Side-chain swaps in a minibinder against a Croceimicrobium DUF4188 domain-containing protein

Target sequence, possibly a single domain of the protein: MYVSVTSFLVKSPWANLLFQMHAMTSFMQARKSKGILKTETFSPFRKVYSTLTHWESKEDMIRFRNSGAHLKAMKASAKMGHGITTGWETETYVNREYALERLHSEKGSLISENVPKNRLVASRPKSI

Starting minibinder, 83 residues: MDYEDLDDMTPEQFLELILREFGDPIDRVEILRRLEEAARRLGFSPEEARALWEPFADYFERRRGGSPEDREAARFLREMADQ

Here is the predicted structure of the unmutated complex.
């Protein structure tokens, strides 16, 4: 069984709306993908969105990643923010907390200690 | 380079981006419905939501002609703004 975890930090309110659109279409694709075992989406921190998926094989995950709505989302990713991802072979289902710990250990942190909390309050788009 | 900086987009520019990114194969009203869902998931206040939908409705109403799709999209957005 192969597990994949991704976290994405959106860079602005418009980016967040665009990201949510891509996330919905990618989630719909993942649920129909060959070899999908489990799909979880969650937000461990404001403006950070994570996906944890379990697959019968790494090959099944790669086929999903490189096609359809998910491929379109990857092509748009640079204008929406910054993402980190990792994956590994596992004999048992992996929980969210462990997956995030491993992701951050391998790929570092998405959140700068220097980002003021006040900017997080103004993260939603203002229409004008 | 402006479209690479989403923060500088007007509501109209953002709507055009959304329609371009999702408009093949998803029809316009469905795109707008998913955008409304995204705003709800992000916890937009009623005022924030209206301030988003009204410029989008204006966009479809200002487009030339009487495209049935544009009128349907504008109607949907006006209804969402009134909730």
């Amino acid at each position: 069984m192969y597990v994949s975890v991704t976290s994405f930090l959106v860079k602005s309110p418009w980016a967040n709306l665009l990201f949510q659109m891509h996330a919905m279409t990618s989630f719909m694709q993942a649920r129909k993908s060959k070899g999908i075992l489990k799909t979880e989406t969650f937000s461990p921190f404001r403006k950070v969105y994570s996906t944890l998926t379990h697959w019968e094989s790494k090959e099944d995950m790669i086929r999903f990643r490189n096609s359809g709505a998910h491929l379109k989302a990857m092509k748009a990713s640079a204008k929406m923010g910054h993402g980190i991802t990792t994956g590994w072979e596992t004999e048992t289902y992996v929980n969210r907390e462990y997956a995030l710990e491993r992701l951050h250990s391998e790929k570092g942190s998405l959140i700068s200690e220097n980002v003021p909390k006040n900017r997080l309050v103004a993260s939603r788009p203002k229409s004008i | 380079m402006d479209y690479e900086d989403l923060d500088d987009m007007t509501p109209e520019q953002f709507l055009e981006l959304i329609l371009r990114e999702f408009g093949d194969p998803i029809d316009r009203v469905e795109i707008l419905r998913r955008l409304e869902e995204a705003a709800r998931r992000l916890g937009f206040s009623p005022e924030e939501a209206r301030a988003l939908w009204e410029p989008f409705a204006d966009y479809f109403e200002r487009r030339r002609g009487g495209s049935p799709e544009d009128r349907e999209a504008a109607r949907f957005l006006r209804e969402m703004a009134d909730q």

The site centres on a helical stretch of the target from Pro13 to Met28, where Trp14, Leu17, Leu18, Met21 and Met24 offer a hydrophobic surface. Binder helix 1 meets it with Phe14, Ile18 and Phe22. Helix 2 brings Arg34, Leu35, Glu37, Arg41 and Leu42, the next loop Phe44, and helix 3 Leu52. Polar links include a hydrogen bond from binder Asp7 to target Ser12 and a salt bridge from binder Glu21 to target Lys79.

All structures and binding effects here are computed, and none is measured. Each round is made from and compared with the working design, the best so far.

Round 1. With F14Y, affinity for the target is predicted to fall sharply. Binder Phe14, in helix 1, rests against target Trp14, Leu17 and Leu18, while the tyrosine variant has no reliable bound structure. The swap adds only a hydroxyl, which suggests that this hydrophobic spot lacks either room or a hydrogen-bond partner for it. The starting sequence remains the working design.

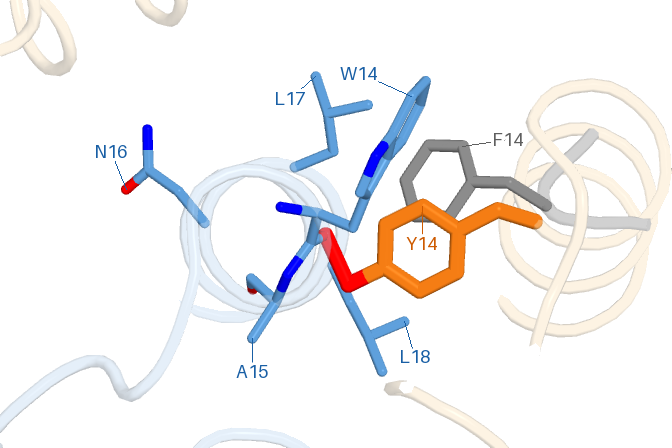
F14Y beside target Trp14, Leu17 and Leu18, with the old side chain in gray, the new one in orange and target residues in blue. Dashes in these pictures mark polar contacts in a single prediction; the discussion ignores those that don't recur across predictions.

Round 2. Variant F22N/F44W gives a large predicted loss of affinity. Binder Phe22 in helix 1 covers target Leu18, Met21, His22 and Thr25, and binder Phe44 reaches from its loop to target Leu17 and Pro125. The variant cannot be placed with confidence. Small, polar asparagine probably leaves hydrophobic surface uncovered, and tryptophan may crowd the loop, but their effects cannot be separated. Neither is kept.

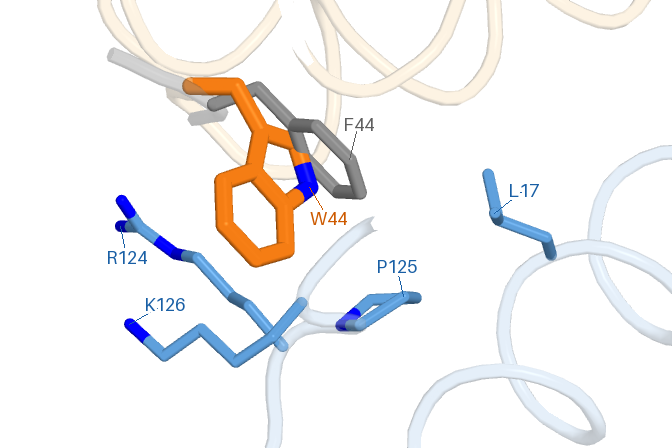
F44W near target Leu17, Arg124 and Pro125, with the variant laid onto the earlier design's pose.

Round 3. The F14Y/G43E variant is modelled to bind far less tightly than the working design. Binder Gly43 is a loop residue with no lasting target contact, and no dependable complex emerges to show what glutamate does there. Replacing glycine can strain a turn, but the tyrosine facing target Trp14, Leu17 and Leu18 already gives a large loss alone. Both swaps are dropped.

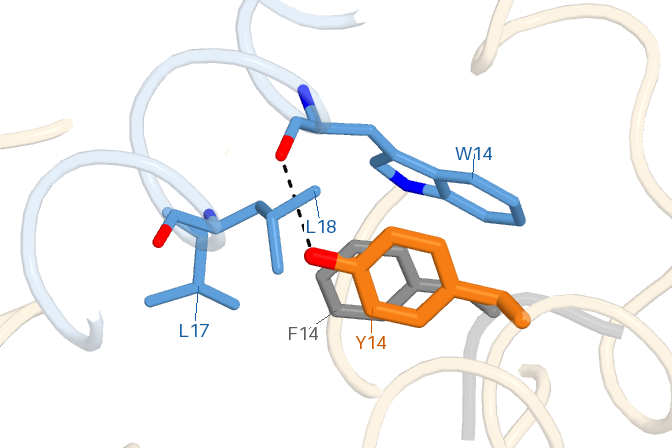
F14Y with target Trp14, Leu17 and Leu18.

Round 4. With F14L, affinity is expected to decrease steeply. Leucine keeps the position hydrophobic, yet the packing against target Trp14, Leu17 and Leu18 gives way to an uncertain binding mode. Taken with the tyrosine result, this suggests a need for the size and flat face of a ring without a polar tip. Binder Phe14 stays.

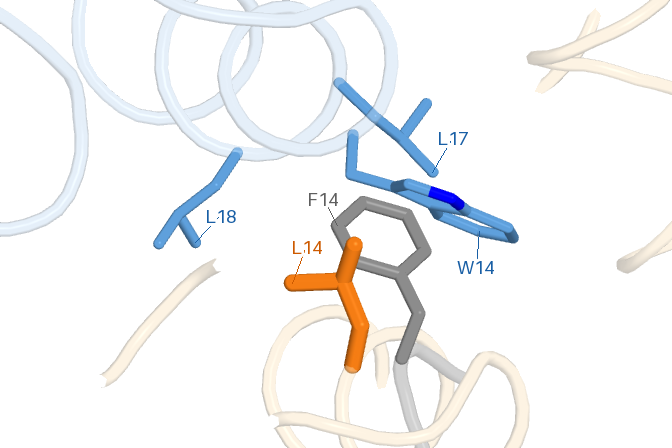
F14L with target Trp14, Leu17 and Leu18.

Round 5. Variant L6E/F22L shows a large loss in predicted affinity. Binder Leu6, in the opening loop, lies against target Trp14 and Ala15, so glutamate would bring a charge to a nonpolar contact. Leucine at binder position 22 would offer less surface than the ring to target Leu18 and Met21. Either could be responsible, and the variant's placement is too uncertain to say more. The pair is discarded.

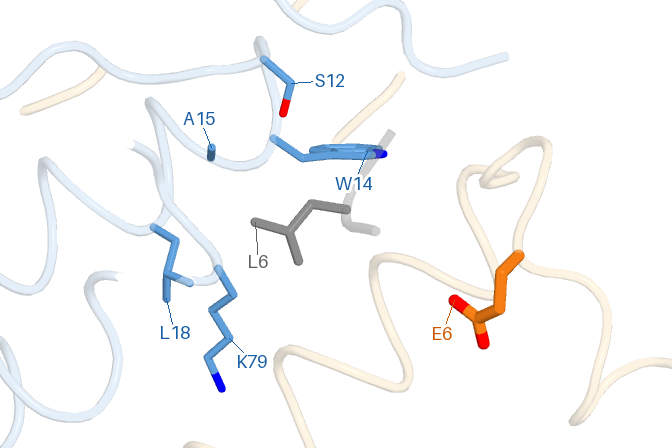
L6E near target Trp14, Ala15 and Lys79, with the variant overlaid on the earlier pose.

Round 6. The E21K/F44H variant is predicted to bind much more weakly than the working design. Binder Glu21 in helix 1 makes a backbone hydrogen bond with target Lys72 as well as its salt bridge to target Lys79. Lysine would turn that attraction into repulsion, while histidine would set a more polar ring beside target Leu17. With no trustworthy complex and neither swap tested alone, both explanations are tentative. Neither swap carries forward.

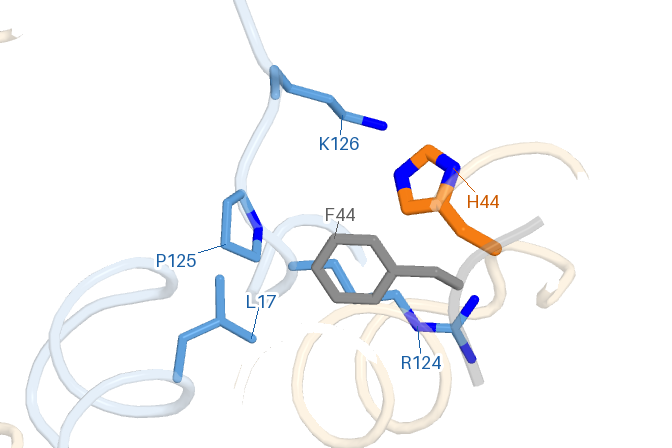
F44H near target Leu17, Arg124 and Pro125, with the variant overlaid on the earlier pose.

Round 7. With A51V, predicted affinity decreases. Neither alanine nor valine at this helix 3 position keeps contact with the target, so the interface does not explain the result. Valine's branched side chain is generally less suited to a helix, which may matter here. Binder Ala51 stays.

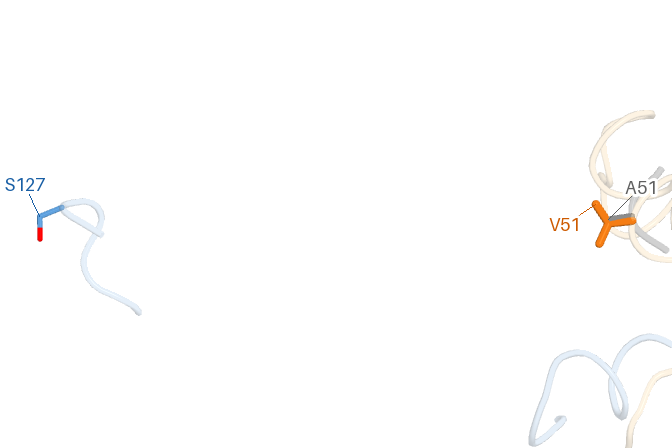
A51V with target Ser127.

Round 8. Variant F44I gives a predicted gain in affinity. Binder Phe44 touches target Leu17 and Pro125, whereas isoleucine holds no persistent contact, so the contacts do not account for the gain. The smaller hydrophobic side chain may simply settle more easily into this version of the loop. F44I enters the working design.

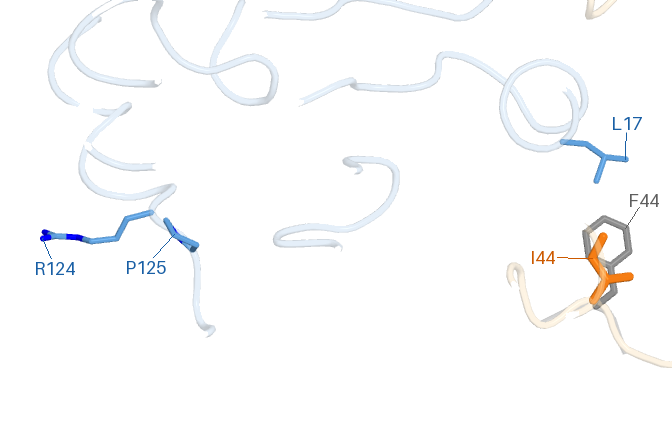
F44I with target Leu17, Arg124 and Pro125.

Round 9. The F14L variant, now carrying Ile44, is computed to bind far less tightly than the working design. Removing the ring that meets target Trp14, Leu17 and Leu18 again leaves no convincing bound arrangement. The preference for binder Phe14 survives the change in the loop, and the swap is dropped.

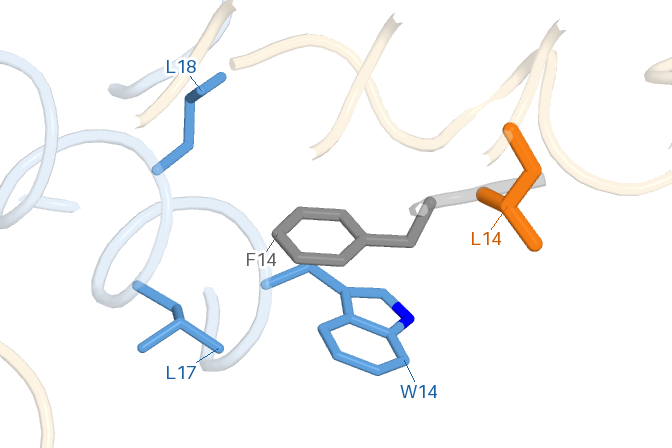
F14L beside target Trp14, Leu17 and Leu18, with the variant overlaid on the earlier pose.

Round 10. With L42Y, affinity is expected to decrease. Binder Leu42, at the end of helix 2, fits against target Asn16, Leu17 and Gln20. With tyrosine the binder shifts, and the new residue meets target Val10, Ser12, Pro13, Asn16 and Lys47, with a backbone hydrogen bond to target Arg46. Binder Ile31, Ala38 and Phe56 gain contacts, but binder Ile18 and Arg34 lose target Met21, and Arg34 also loses target Met28. The new contacts apparently do not make up for the original fit, so Leu42 stays.

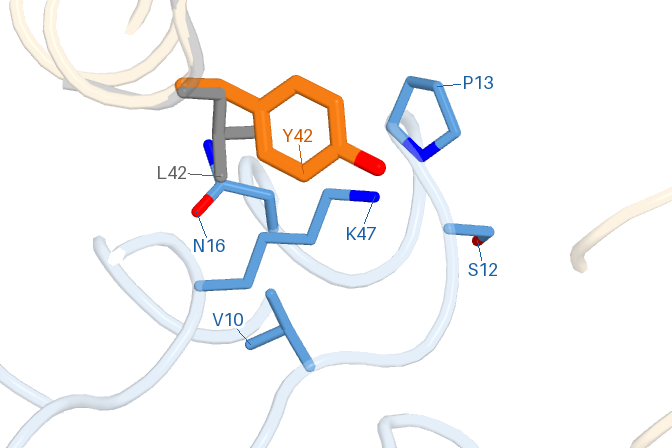
L42Y among target Val10, Ser12, Pro13, Asn16 and Lys47, with the old binder laid onto the new pose.

Round 11. Variant A39S/L42F brings a large predicted loss. The binder moves again: its Phe42 lies against target Phe19, Gln20, Ala23, Thr41, Phe42 and Tyr49, and its backbone hydrogen-bonds to that of target Ser43. Binder residue 39, in helix 2, goes from grazing target Leu17 to grazing Gln20. Some contacts form elsewhere, but binder Arg34 leaves target Met28 and binder Leu52 leaves target Trp14. A ring at position 42 plausibly displaces the binder, though serine may share the blame. Neither is kept.

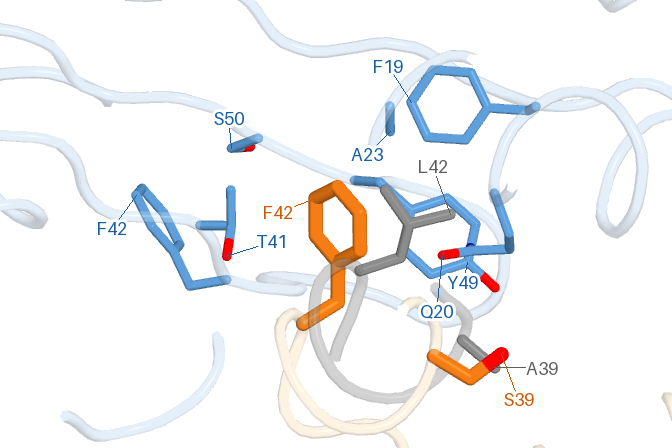
A39S/L42F with target Phe19, Gln20, Ala23, Phe42 and Tyr49, the old binder laid onto the new pose.

Round 12. The M9L/R34L variant is predicted to bind more tightly than the working design. Binder loop residue 9 keeps its backbone hydrogen bond to target Trp14. In helix 2, binder Arg34 lies across target Met21, Met24 and Met28, while Leu34 meets Met21, Met24 and Thr25. Hydrogen bonds also appear from binder Glu21 to target His22 and, through backbone, from binder Asp24 to target Lys72. Leucine may suit the methionine-rich surface better than a charged residue does, but neither swap is isolated. Both join the working design.

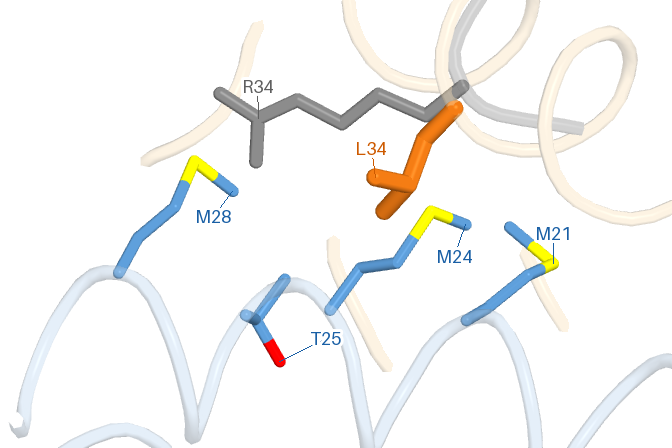
R34L with target Met21, Met24, Thr25 and Met28.

Round 13. With L34R/A38E, predicted affinity drops sharply. Binder Leu34 sits on target Met21, Met24 and Thr25, and binder Ala38, a helical turn along, sits against target Gln20. The variant has no well-defined complex. Earlier designs dock with Arg34, so suspicion falls on a long, charged glutamate in alanine's small space, although the arginine may contribute. The working design is unchanged.

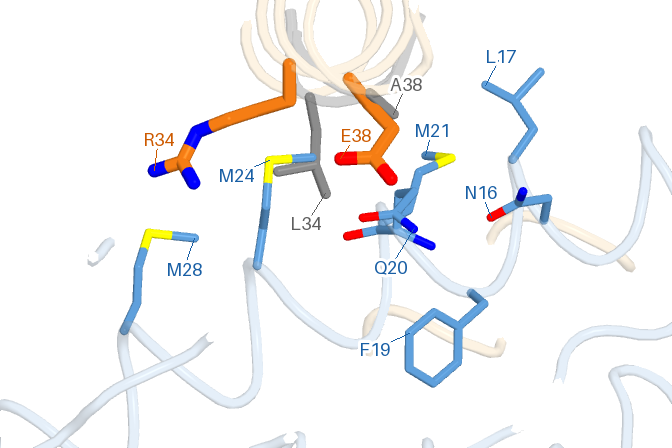
L34R/A38E near target Leu17, Gln20, Met21 and Met24, with the variant overlaid on the earlier pose.

Round 14. Variant A39V/I44F yields a predicted affinity gain. Binder Val39 only brushes target Leu17, as alanine does, while the restored Phe44 makes fuller contact with Leu17 than isoleucine. Since round 8 favors isoleucine, the better residue at position 44 may depend on its surroundings, or valine may supply the gain. The contacts cannot decide between these readings. Both swaps carry forward.

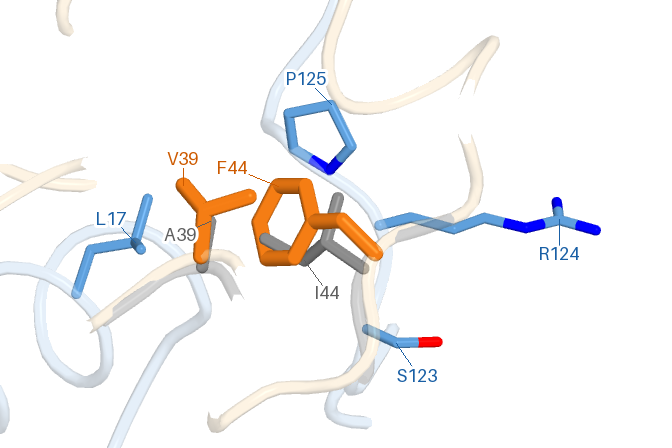
A39V/I44F with target Leu17, Arg124 and Pro125, the old binder laid onto the new pose.

Round 15. The L42Y/F44W variant is modelled to bind much less tightly than the working design. Binder Leu42 and Phe44 both lean on target Leu17, and enlarging them together leaves the binder without a reliable placement. Crowding is a reasonable inference, in line with the earlier rings at position 42, but tryptophan's share is unknown. Both are dropped.

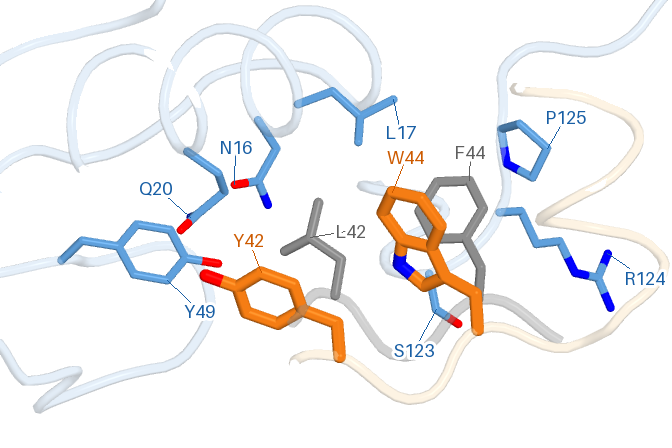
L42Y/F44W near target Asn16, Leu17, Gln20 and Pro125, with the variant overlaid on the earlier pose.

Round 16. With I18V, affinity is expected to stay about the same. Valine in helix 1 preserves isoleucine's contact with target Met21, so the extra carbon seems to add little. The working design retains Ile18.

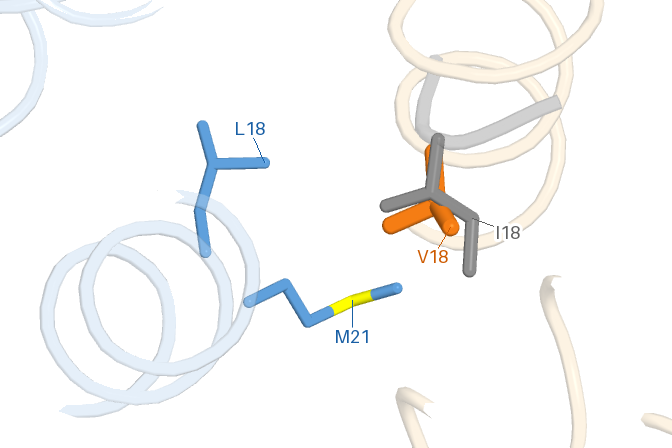
I18V with target Leu18 and Met21.

Round 17. Variant T10R comes out roughly level in predicted affinity. Binder Thr10, in the loop before helix 1, only skims target Trp14, and arginine finds no steady partner. The side chain probably faces solvent, where a charge is easily accommodated. Thr10 stays.

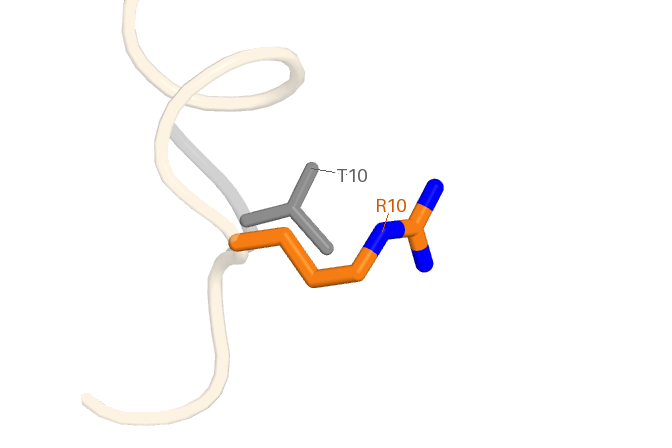
T10R, with no target residue close enough to be drawn.

Round 18. The L34R/A38E variant, now carrying Val39 and Phe44, is predicted to bind far more weakly than the working design. Before the swaps, binder Leu34 rests on target Met24, and binder Ala38 lies just within reach of target Leu17, Gln20, Met21 and Met24. Afterwards the bound structure is again unresolved. Those close, largely nonpolar neighbours would plausibly resist glutamate, though it remains untested alone. Neither swap is kept.

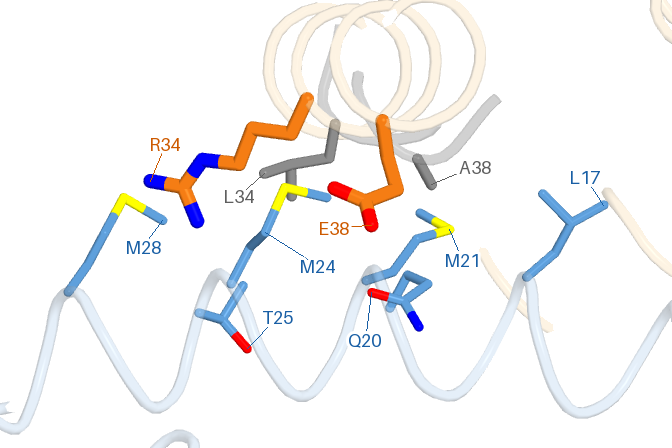
L34R/A38E near target Leu17, Gln20, Met21 and Met24, with the variant overlaid on the earlier pose.

The best design overall comes from round 14 and is predicted to bind far better than the start. It carries M9L/R34L/A39V, with position 44 back to phenylalanine, and its interface is modelled with confidence.

Final sequence: MDYEDLDDLTPEQFLELILREFGDPIDRVEILRLLEEAVRRLGFSPEEARALWEPFADYFERRRGGSPEDREAARFLREMADQ

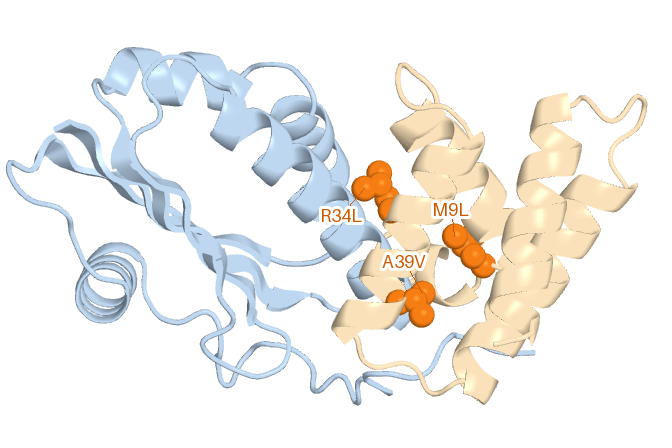
The whole final complex, with the target in pale blue, the binder in pale orange and the side chains changed by M9L/R34L/A39V as orange spheres.

The predictions favor a closely fitted hydrophobic face along the target helix. The clearest requirements are binder Phe14 against target Trp14 and Leu17, where neither tyrosine nor leucine substitutes, and binder Leu42 against target Asn16, Leu17 and Gln20. Evidence from paired swaps also supports a broad ring at binder position 22 over target Leu18 and Met21, leucine at binder position 34 on target Met24, and a small residue at binder position 38. With the same caution, it supports a nonpolar binder residue 6 and an acidic binder residue 21 facing target Lys79.

Binder position 44 accepts isoleucine or phenylalanine, the latter alongside Val39 in the best design, while I18V and T10R make little predicted difference. The predictions argue against aromatic rings at binder position 42 and valine at 51. Less certainly, they argue against tryptophan or histidine at 44, charge reversal at 21, and polar or charged side chains at 6, 22 and 38.